The target is a DUF2203 domain-containing protein from Nitrospinota, and the sequence used here may be just one domain of it. The binding site spans helices, strands and loops, mixing hydrophobic side chains with charged ones.

Target sequence: MVANKKFFTVTEANSLIPRLLIDIPKIQKLSERLETDFPDVAQARRNAHLNGGSMHGAEYLRVAKVFQSMIKDLEEKGCILKGIEHGLVDFLGLIEGREVYLCWKLPEQKIEFWHDINGGFAGRRKIQPGDIQEPEPE

Starting nanobody: QVQLVESGGGLVQPGRSLRLSCAASGYIIIRIYAAWYRQAPGKQRELVASITFFGSTNYADSVKGRFTISRDNGKNTVYLQMNSLKPEDTAVYYCNVGDRSYWGQGTQVTVSS

This is the structural model for those sequences.
């Protein structure tokens, strides 16, 4: 276990939700742009030996760089973006001493669900009142 | 639209190695979170390994130290290097990226004398 990352309480993860409500839709729009606005780049990547560079290649790289920068920012804050289409973000946390993912999905206003680390895309479970951990006093 | 093609499976003797590949076409950004799952006959599908965009990995205890997940941005491909294979690793291996519920046909790995 090299979990050198931050473990979130529900309260700590909730403090990031207002930013996610802003940033995840922007990431979704960039993702859609990369998918739809550069069809010759996507085709060229499938058959790289057949197609050289294009004028769209430079623009693709610039948009991709902004997209990657936003993902990097999320990961540095401890957010694990699991899915762009549905706006699915996990946070590493603890319930009864067990490592779990606290689970958020756009446009939920707060963390209400969790799932096992190894469960991945298994159904998430609702957080019970006894599961909530208070942050340490400042 | 994302299309996933798993490859690299086969029949091998215990102790040998295989490298599985998962090629994602059309959408490089869908590979922001990638995972390998496996399903043996009569068993539930289980997570084997996962990797985030910037390289955080997670492994099932049964494969830790033997398997390595990695990615190649230039080839839009995620790999699973499987060393020291055991009969209990026999399964169909599937890759999954993002929050999609689609699974490819998988690639069979059989470890037998």
């Amino acid at each position: 276990m090299v979990a050198n990352k931050k473990f979130f309480t529900v309260t700590e993860a909730n403090s990031l939700i207002p930013r996610l409500l802003i940033d995840i839709p922007k990431i979704q729009k960039l993702s859609e742009r990369l998918e739809t606005d550069f069809p010759d780049v996507a085709q060229a990547r499938r058959n790289a030996h057949l197609n050289g560079g294009s004028m769209h290649g430079a623009e693709y790289l610039r948009v991709a760089k902004v997209f990657q920068s936003m993902i990097k920012d999320l990961e540095e804050k401890g957010c694990i973006l699991k899915g762009i289409e549905h706006g699915l973000v996990d946070f590493l946390g603890l319930i009864e001493g067990r490592e779990v993912y606290l689970c958020w999905k756009l446009p939920e206003q707060k963390i209400e669900f969790w799932h096992d680390i190894n469960g991945g895309f298994a159904g998430r479970r609702k957080i019970q009142p006894g599961d909530i951990q208070e942050p340490e006093p400042e | 639209q994302v299309q996933l093609v798993e490859s690299g499976g086969g029949l091998v003797q215990p102790g040998r190695s295989l490298r599985l590949s998962c090629a994602a076409s059309g959408y490089i950004i869908i590979r922001i979170y990638a995972a390998w799952y496996r399903q043996a006959p009569g068993k539930q599908r289980e997570l084997v390994a996962s990797i985030t965009f910037f390289g955080s990995t997670n492994y099932a205890d049964s494969v830790k130290g033997r398997f390595t997940i990695s990615r190649d941005n230039g080839k839009n491909t995620v790999y699973l290097q499987m060393n020291s294979l055991k009969p209990e690793d026999t399964a169909v291996y599937y890759c999954n990226v993002g929050d999609r519920s689609y699974w490819g046909q998988g690639t069979q790995v059989t470890v037998s004398s």

Numbering runs sequentially along each chain rather than following an antibody scheme. All structures and effects on binding are computed, and none has been tested experimentally.

At the start, the binder's CDR1 reaches from target Leu34 and Glu35 across to Lys82, CDR2 lies along the helix bearing Gln68 and Glu75, and CDR3 meets the strand at Lys82. Each trial modifies the template, meaning the best design so far.

Does G98K, in CDR3, leave the target more firmly bound? Result: no, far less firmly, by prediction. Binder Gly98 only grazes target Lys82 and Gly83, and with lysine the model cannot place the binder reliably. A long, positive side chain may be unwelcome so near Lys82.

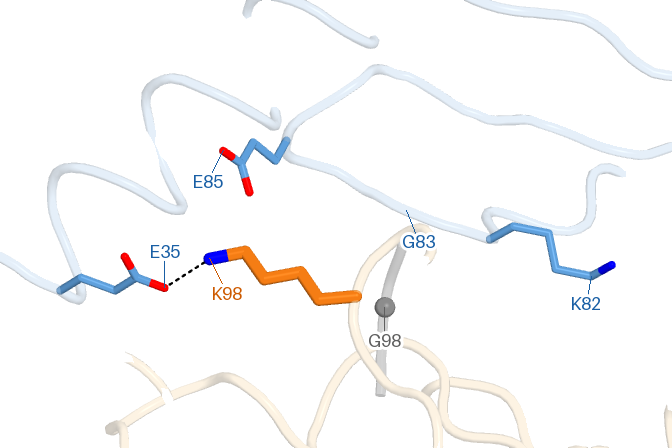
G98K near target Lys82 and Gly83, with the old side chain gray, the new one orange and target residues blue. Only one of the repeated predictions is pictured each time, with dashes for its possible hydrogen bonds; only those that persist from model to model count as bonds in the text.

Does G26V, in CDR1, improve affinity? Result: no, predicted affinity is steady. Neither glycine nor valine keeps contact with the target. Neighboring binder Tyr27 lets go of target Glu35 at no apparent cost.

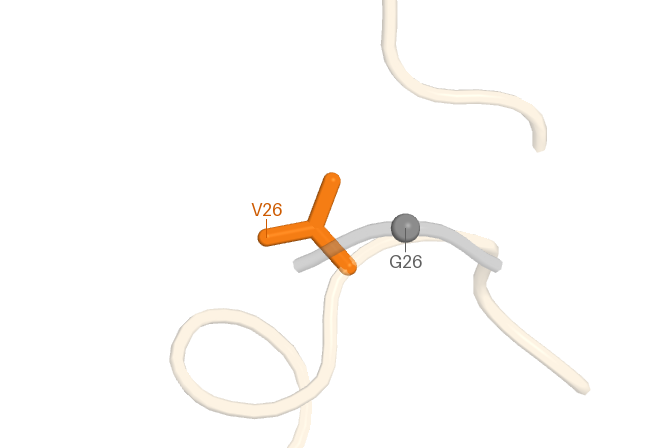
G26V, with no target residue close enough to draw.

Does F53I, in CDR2, undermine what the template does well? Result: yes, severely, in the model. Binder Phe53 rests against target Gln68 while its backbone hydrogen-bonds to Glu75. Isoleucine yields no dependable binding arrangement, perhaps because a branched side chain cannot stand in for a flat ring.

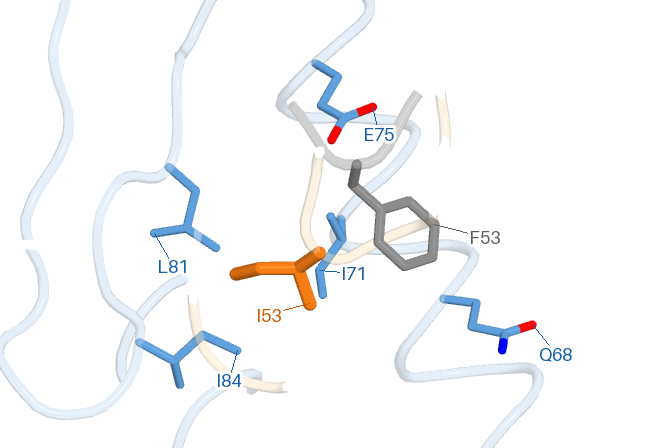
F53I beside target Gln68, Ile71 and Glu75.

How does R100Y, in CDR3, rate as a change to binding? Result: most likely neutral. Binder Arg100 only brushes target Glu85, whereas tyrosine hydrogen-bonds to Lys82. The bond from binder Phe53's backbone to target Glu75 disappears, however, which may cancel the gain.

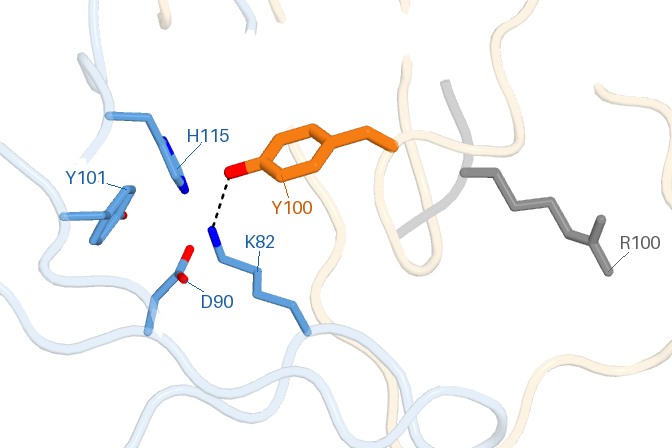
R100Y near target Lys82, Asp90 and Tyr101.

Is binding lost with D99H, in CDR3? Result: yes, predicted binding declines. Binder Asp99 shares a backbone hydrogen bond with target Lys82 and touches Gly83, but sits near the like charge of Glu85. Histidine removes that repulsion, yet the placement becomes uncertain; its ring may fit poorly here.

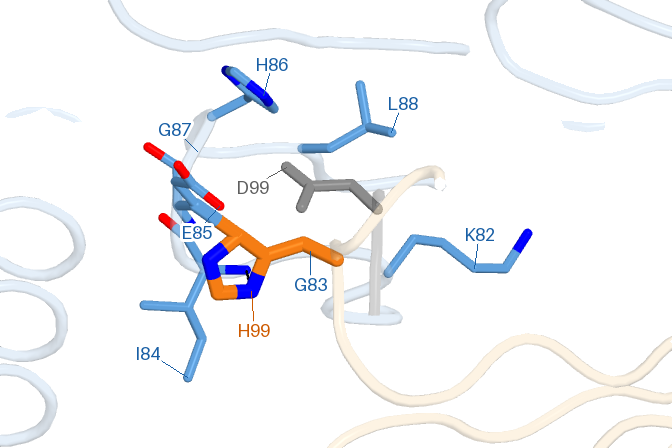
D99H alongside target Lys82, Gly83 and Glu85.

Would F54G, in CDR2, make a stronger or weaker candidate? Result: neither, as modeled. Glycine gives up the ring's contacts with target Ile71, Lys72 and Glu75 but keeps the backbone hydrogen bond to Glu75. The binder shifts, its Tyr27 leaving target Glu35 and its Phe53 reaching Lys72, which may compensate.

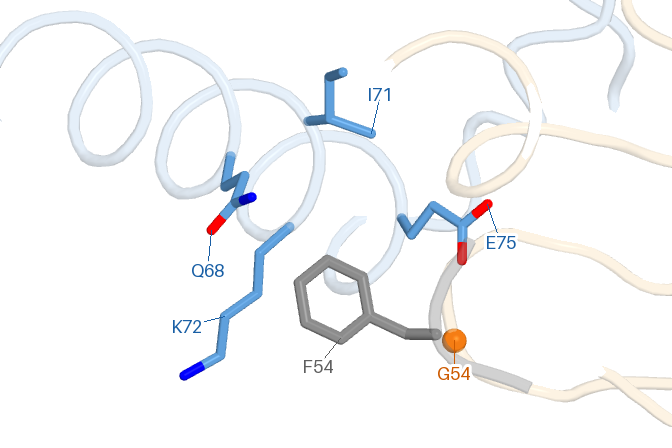
F54G next to target Ile71, Lys72 and Glu75.

Is the target held more tightly with Y33F, in CDR1? Result: no, the predicted hold is about the same. Phenylalanine keeps tyrosine's contact with target Lys82 and adds Ile80. As the binder shifts, its Ile30 meets target Leu34 and the backbone of its framework Leu47 hydrogen-bonds to target Asn118. The hydroxyl appears dispensable.

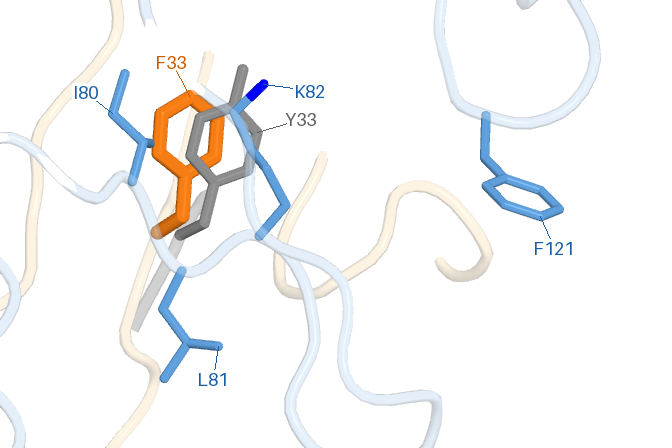
Y33F beside target Ile80 and Lys82.

Do Y27R and Y33G together raise affinity? Result: no, predicted affinity drops sharply. These CDR1 tyrosines lean on target Glu35 and Lys82, respectively, and without them no credible complex emerges. Since Tyr27's contact has proved expendable, losing the ring at 33 is the likelier cause, though the pair cannot be separated.

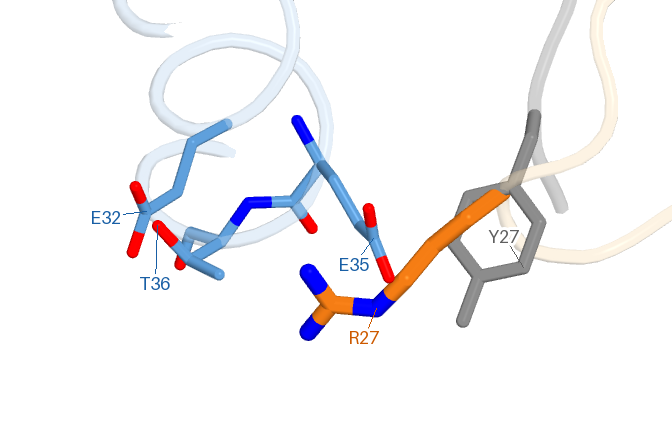
Y27R near target Glu32, Glu35 and Thr36, with the variant laid onto the template's pose.

Does F53V weaken the template's grip? Result: yes, the predicted loss is large. With valine replacing the ring against target Gln68, the binder finds no reliable position. This echoes isoleucine and suggests that hydrophobicity alone is insufficient here.

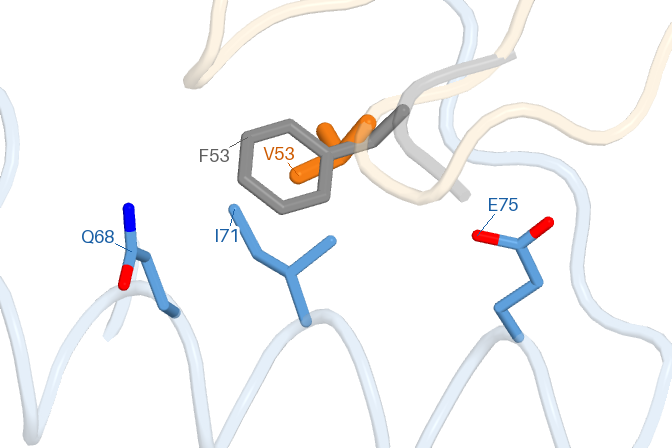
F53V facing target Gln68, Ile71 and Glu75.

What is the verdict on I29Y in CDR1 with S56T in CDR2? Result: beneficial, the model suggests, and this becomes the template. Binder Ile29 touches target Leu34, while Tyr29 merely skims Glu85. Position 56 goes from no lasting contact to grazing target Glu75. The binder resettles, with its Leu47 backbone hydrogen-bonding to target Asn118 and its Asp99 meeting Leu88. The gain may come from that repositioning, but neither substitution can be credited alone.

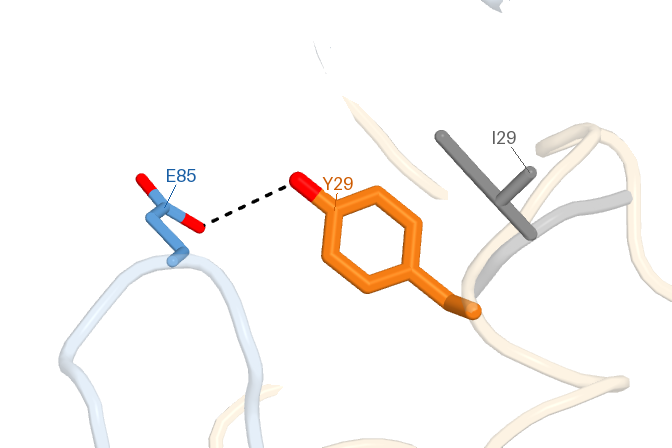
I29Y near target Glu85, with the old binder laid onto the new pose.

Does binding suffer with I32L and Y33L, both in CDR1? Result: yes, heavily, by prediction. Binder Ile32 nestles among hydrophobic target residues Phe67, Leu81 and Ile84, while Tyr33 covers Ile80 and Lys82. The leucines leave the docking unresolved. Shape probably matters as well as hydrophobicity, though either change could be responsible.

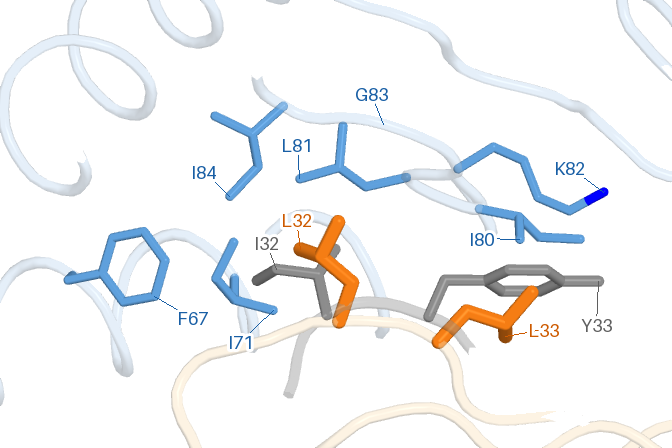
I32L and Y33L among target Phe67, Ile80, Leu81, Lys82 and Ile84.

Do G98N and D99Q, in CDR3, give a stronger or weaker candidate? Result: stronger, as computed, and both join the template. Like glycine, binder Asn98 only skirts target Lys82 and Gly83, now also brushing Ile84. Gln99 leans on Lys82, without Asp99's backbone bond or Leu88 contact in this model. Elsewhere, binder Ile30 settles against target Ser31, Leu34 and Phe67. That packing may help, as may shedding a negative charge near target Glu85, although histidine shows that removing the charge is no guarantee.

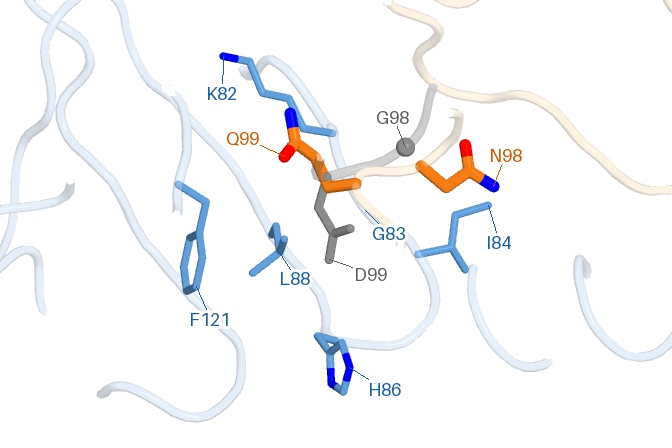
G98N and D99Q beside target Lys82, Gly83, Ile84 and Leu88.

Does R100G tighten the hold on the target? Result: no, predicted binding is just as firm. In this template binder Arg100 has no persistent target contact, and neither does glycine, so there seems little to lose.

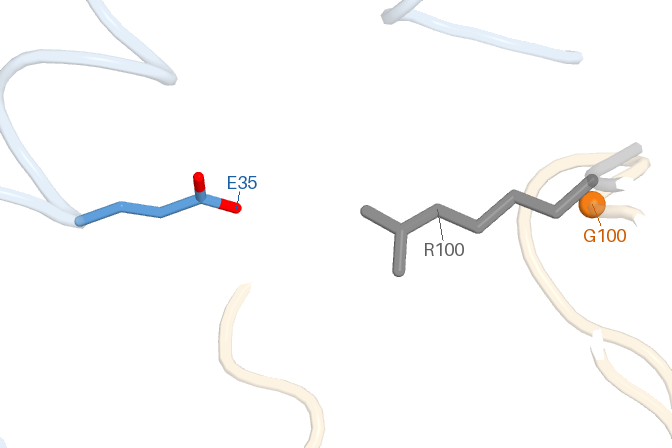
R100G with target Glu35.

Is affinity better with Y33H in CDR1 plus N58T in CDR2? Result: no, it is predicted to fall steeply. Binder Tyr33 lies over target Ile80 and Lys82, whereas Asn58 hardly reaches Ile117 and Asn118. The variant has no trustworthy placement. Histidine's smaller, more polar ring is a plausible cause, but threonine may contribute.

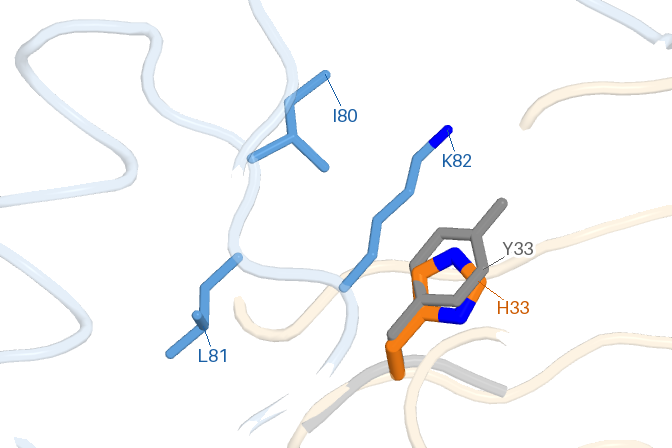
Y33H beside target Ile80, Leu81 and Lys82, with the variant laid onto the template's pose.

Does I30Y, in CDR1, erode the template's binding? Result: no, it keeps pace in the model. Binder Ile30 contacts target Ser31, Leu34 and Phe67, and its backbone hydrogen-bonds to Glu35. Tyrosine retains only a glancing touch on Glu35. The contacts do not explain why this costs so little.

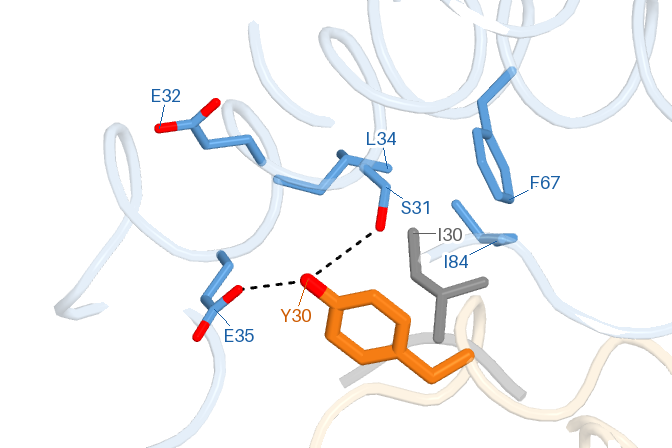
I30Y near target Ser31, Leu34, Glu35 and Phe67.

How does F53Y rate for binding? Result: a predicted benefit, and it enters the template. Tyrosine preserves phenylalanine's packing against target Phe67, Gln68 and Ile71, along with the backbone bond to Glu75, and adds a hydrogen bond to Gln68. Keeping the ring that isoleucine and valine lack, while offering a hydroxyl to a polar neighbor, likely explains the gain.

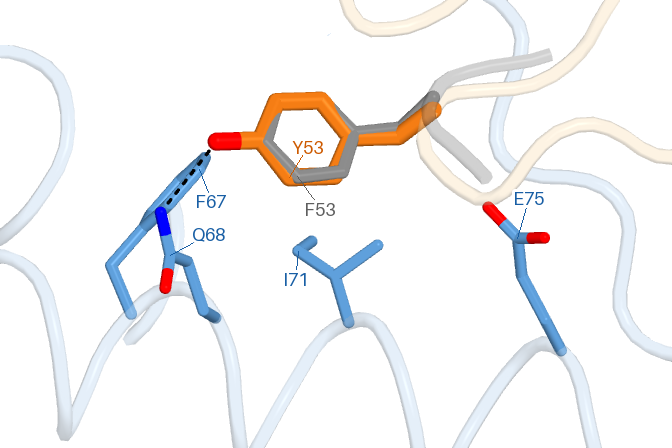
F53Y against target Phe67, Gln68, Ile71 and Glu75.

Is any binding lost with R31I, in CDR1? Result: no, predicted binding is gained, and the substitution is kept. Neither arginine nor isoleucine holds a contact with the target. A like-charge encounter between binder Lys64 and target Lys5 disappears, but local contacts offer no explanation.

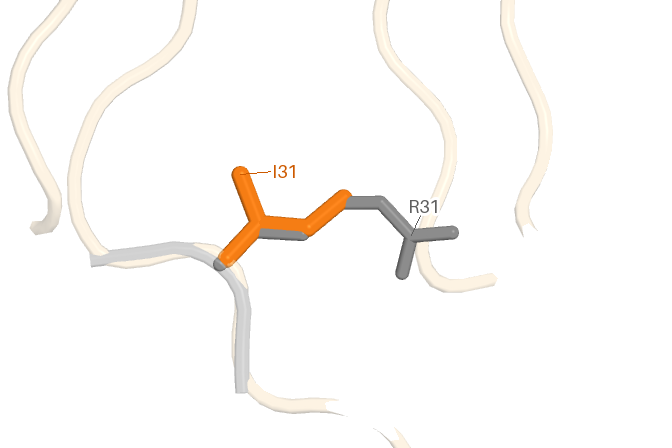
R31I, with no target residue near enough to show.

The best design overall carries I29Y, R31I, F53Y, S56T, G98N and D99Q. It is predicted to bind far better than the starting nanobody, with a confidently modeled interface.

Final nanobody: QVQLVESGGGLVQPGRSLRLSCAASGYIYIIIYAAWYRQAPGKQRELVASITYFGTTNYADSVKGRFTISRDNGKNTVYLQMNSLKPEDTAVYYCNVNQRSYWGQGTQVTVSS

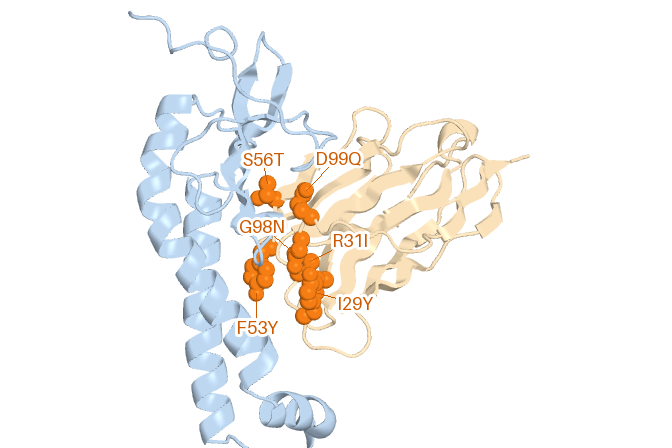
The final complex, with the target pale blue, the binder pale orange and side chains that differ from the start as orange spheres.

What does this target want? The predictions favor an aromatic ring at binder position 53, ideally tyrosine, to lie against target Phe67 and Ile71 and hydrogen-bond to Gln68. Binder Thr52 and the backbone at 53 and 54 supply hydrogen bonds to target Glu75. In CDR1, they favor keeping Ile32 against target Ile71, Leu81 and Ile84, and tyrosine or phenylalanine at 33 over target Ile80 and Lys82.

In CDR3, the neutral, polar pair Asn98 and Gln99 is preferred, and in the final model Gln99 has both the backbone bond to target Lys82 and the contact with Leu88. Binder Ile30 and Leu47 extend the interface to target Leu34 and Asn118, while positions 26, 30, 54 and 100 tolerate the replacements tried.

The models argue against isoleucine or valine at binder position 53, lysine at 98 and histidine at 99. Glycine, leucine and histidine at 33 also look risky, although each was tried only alongside another substitution.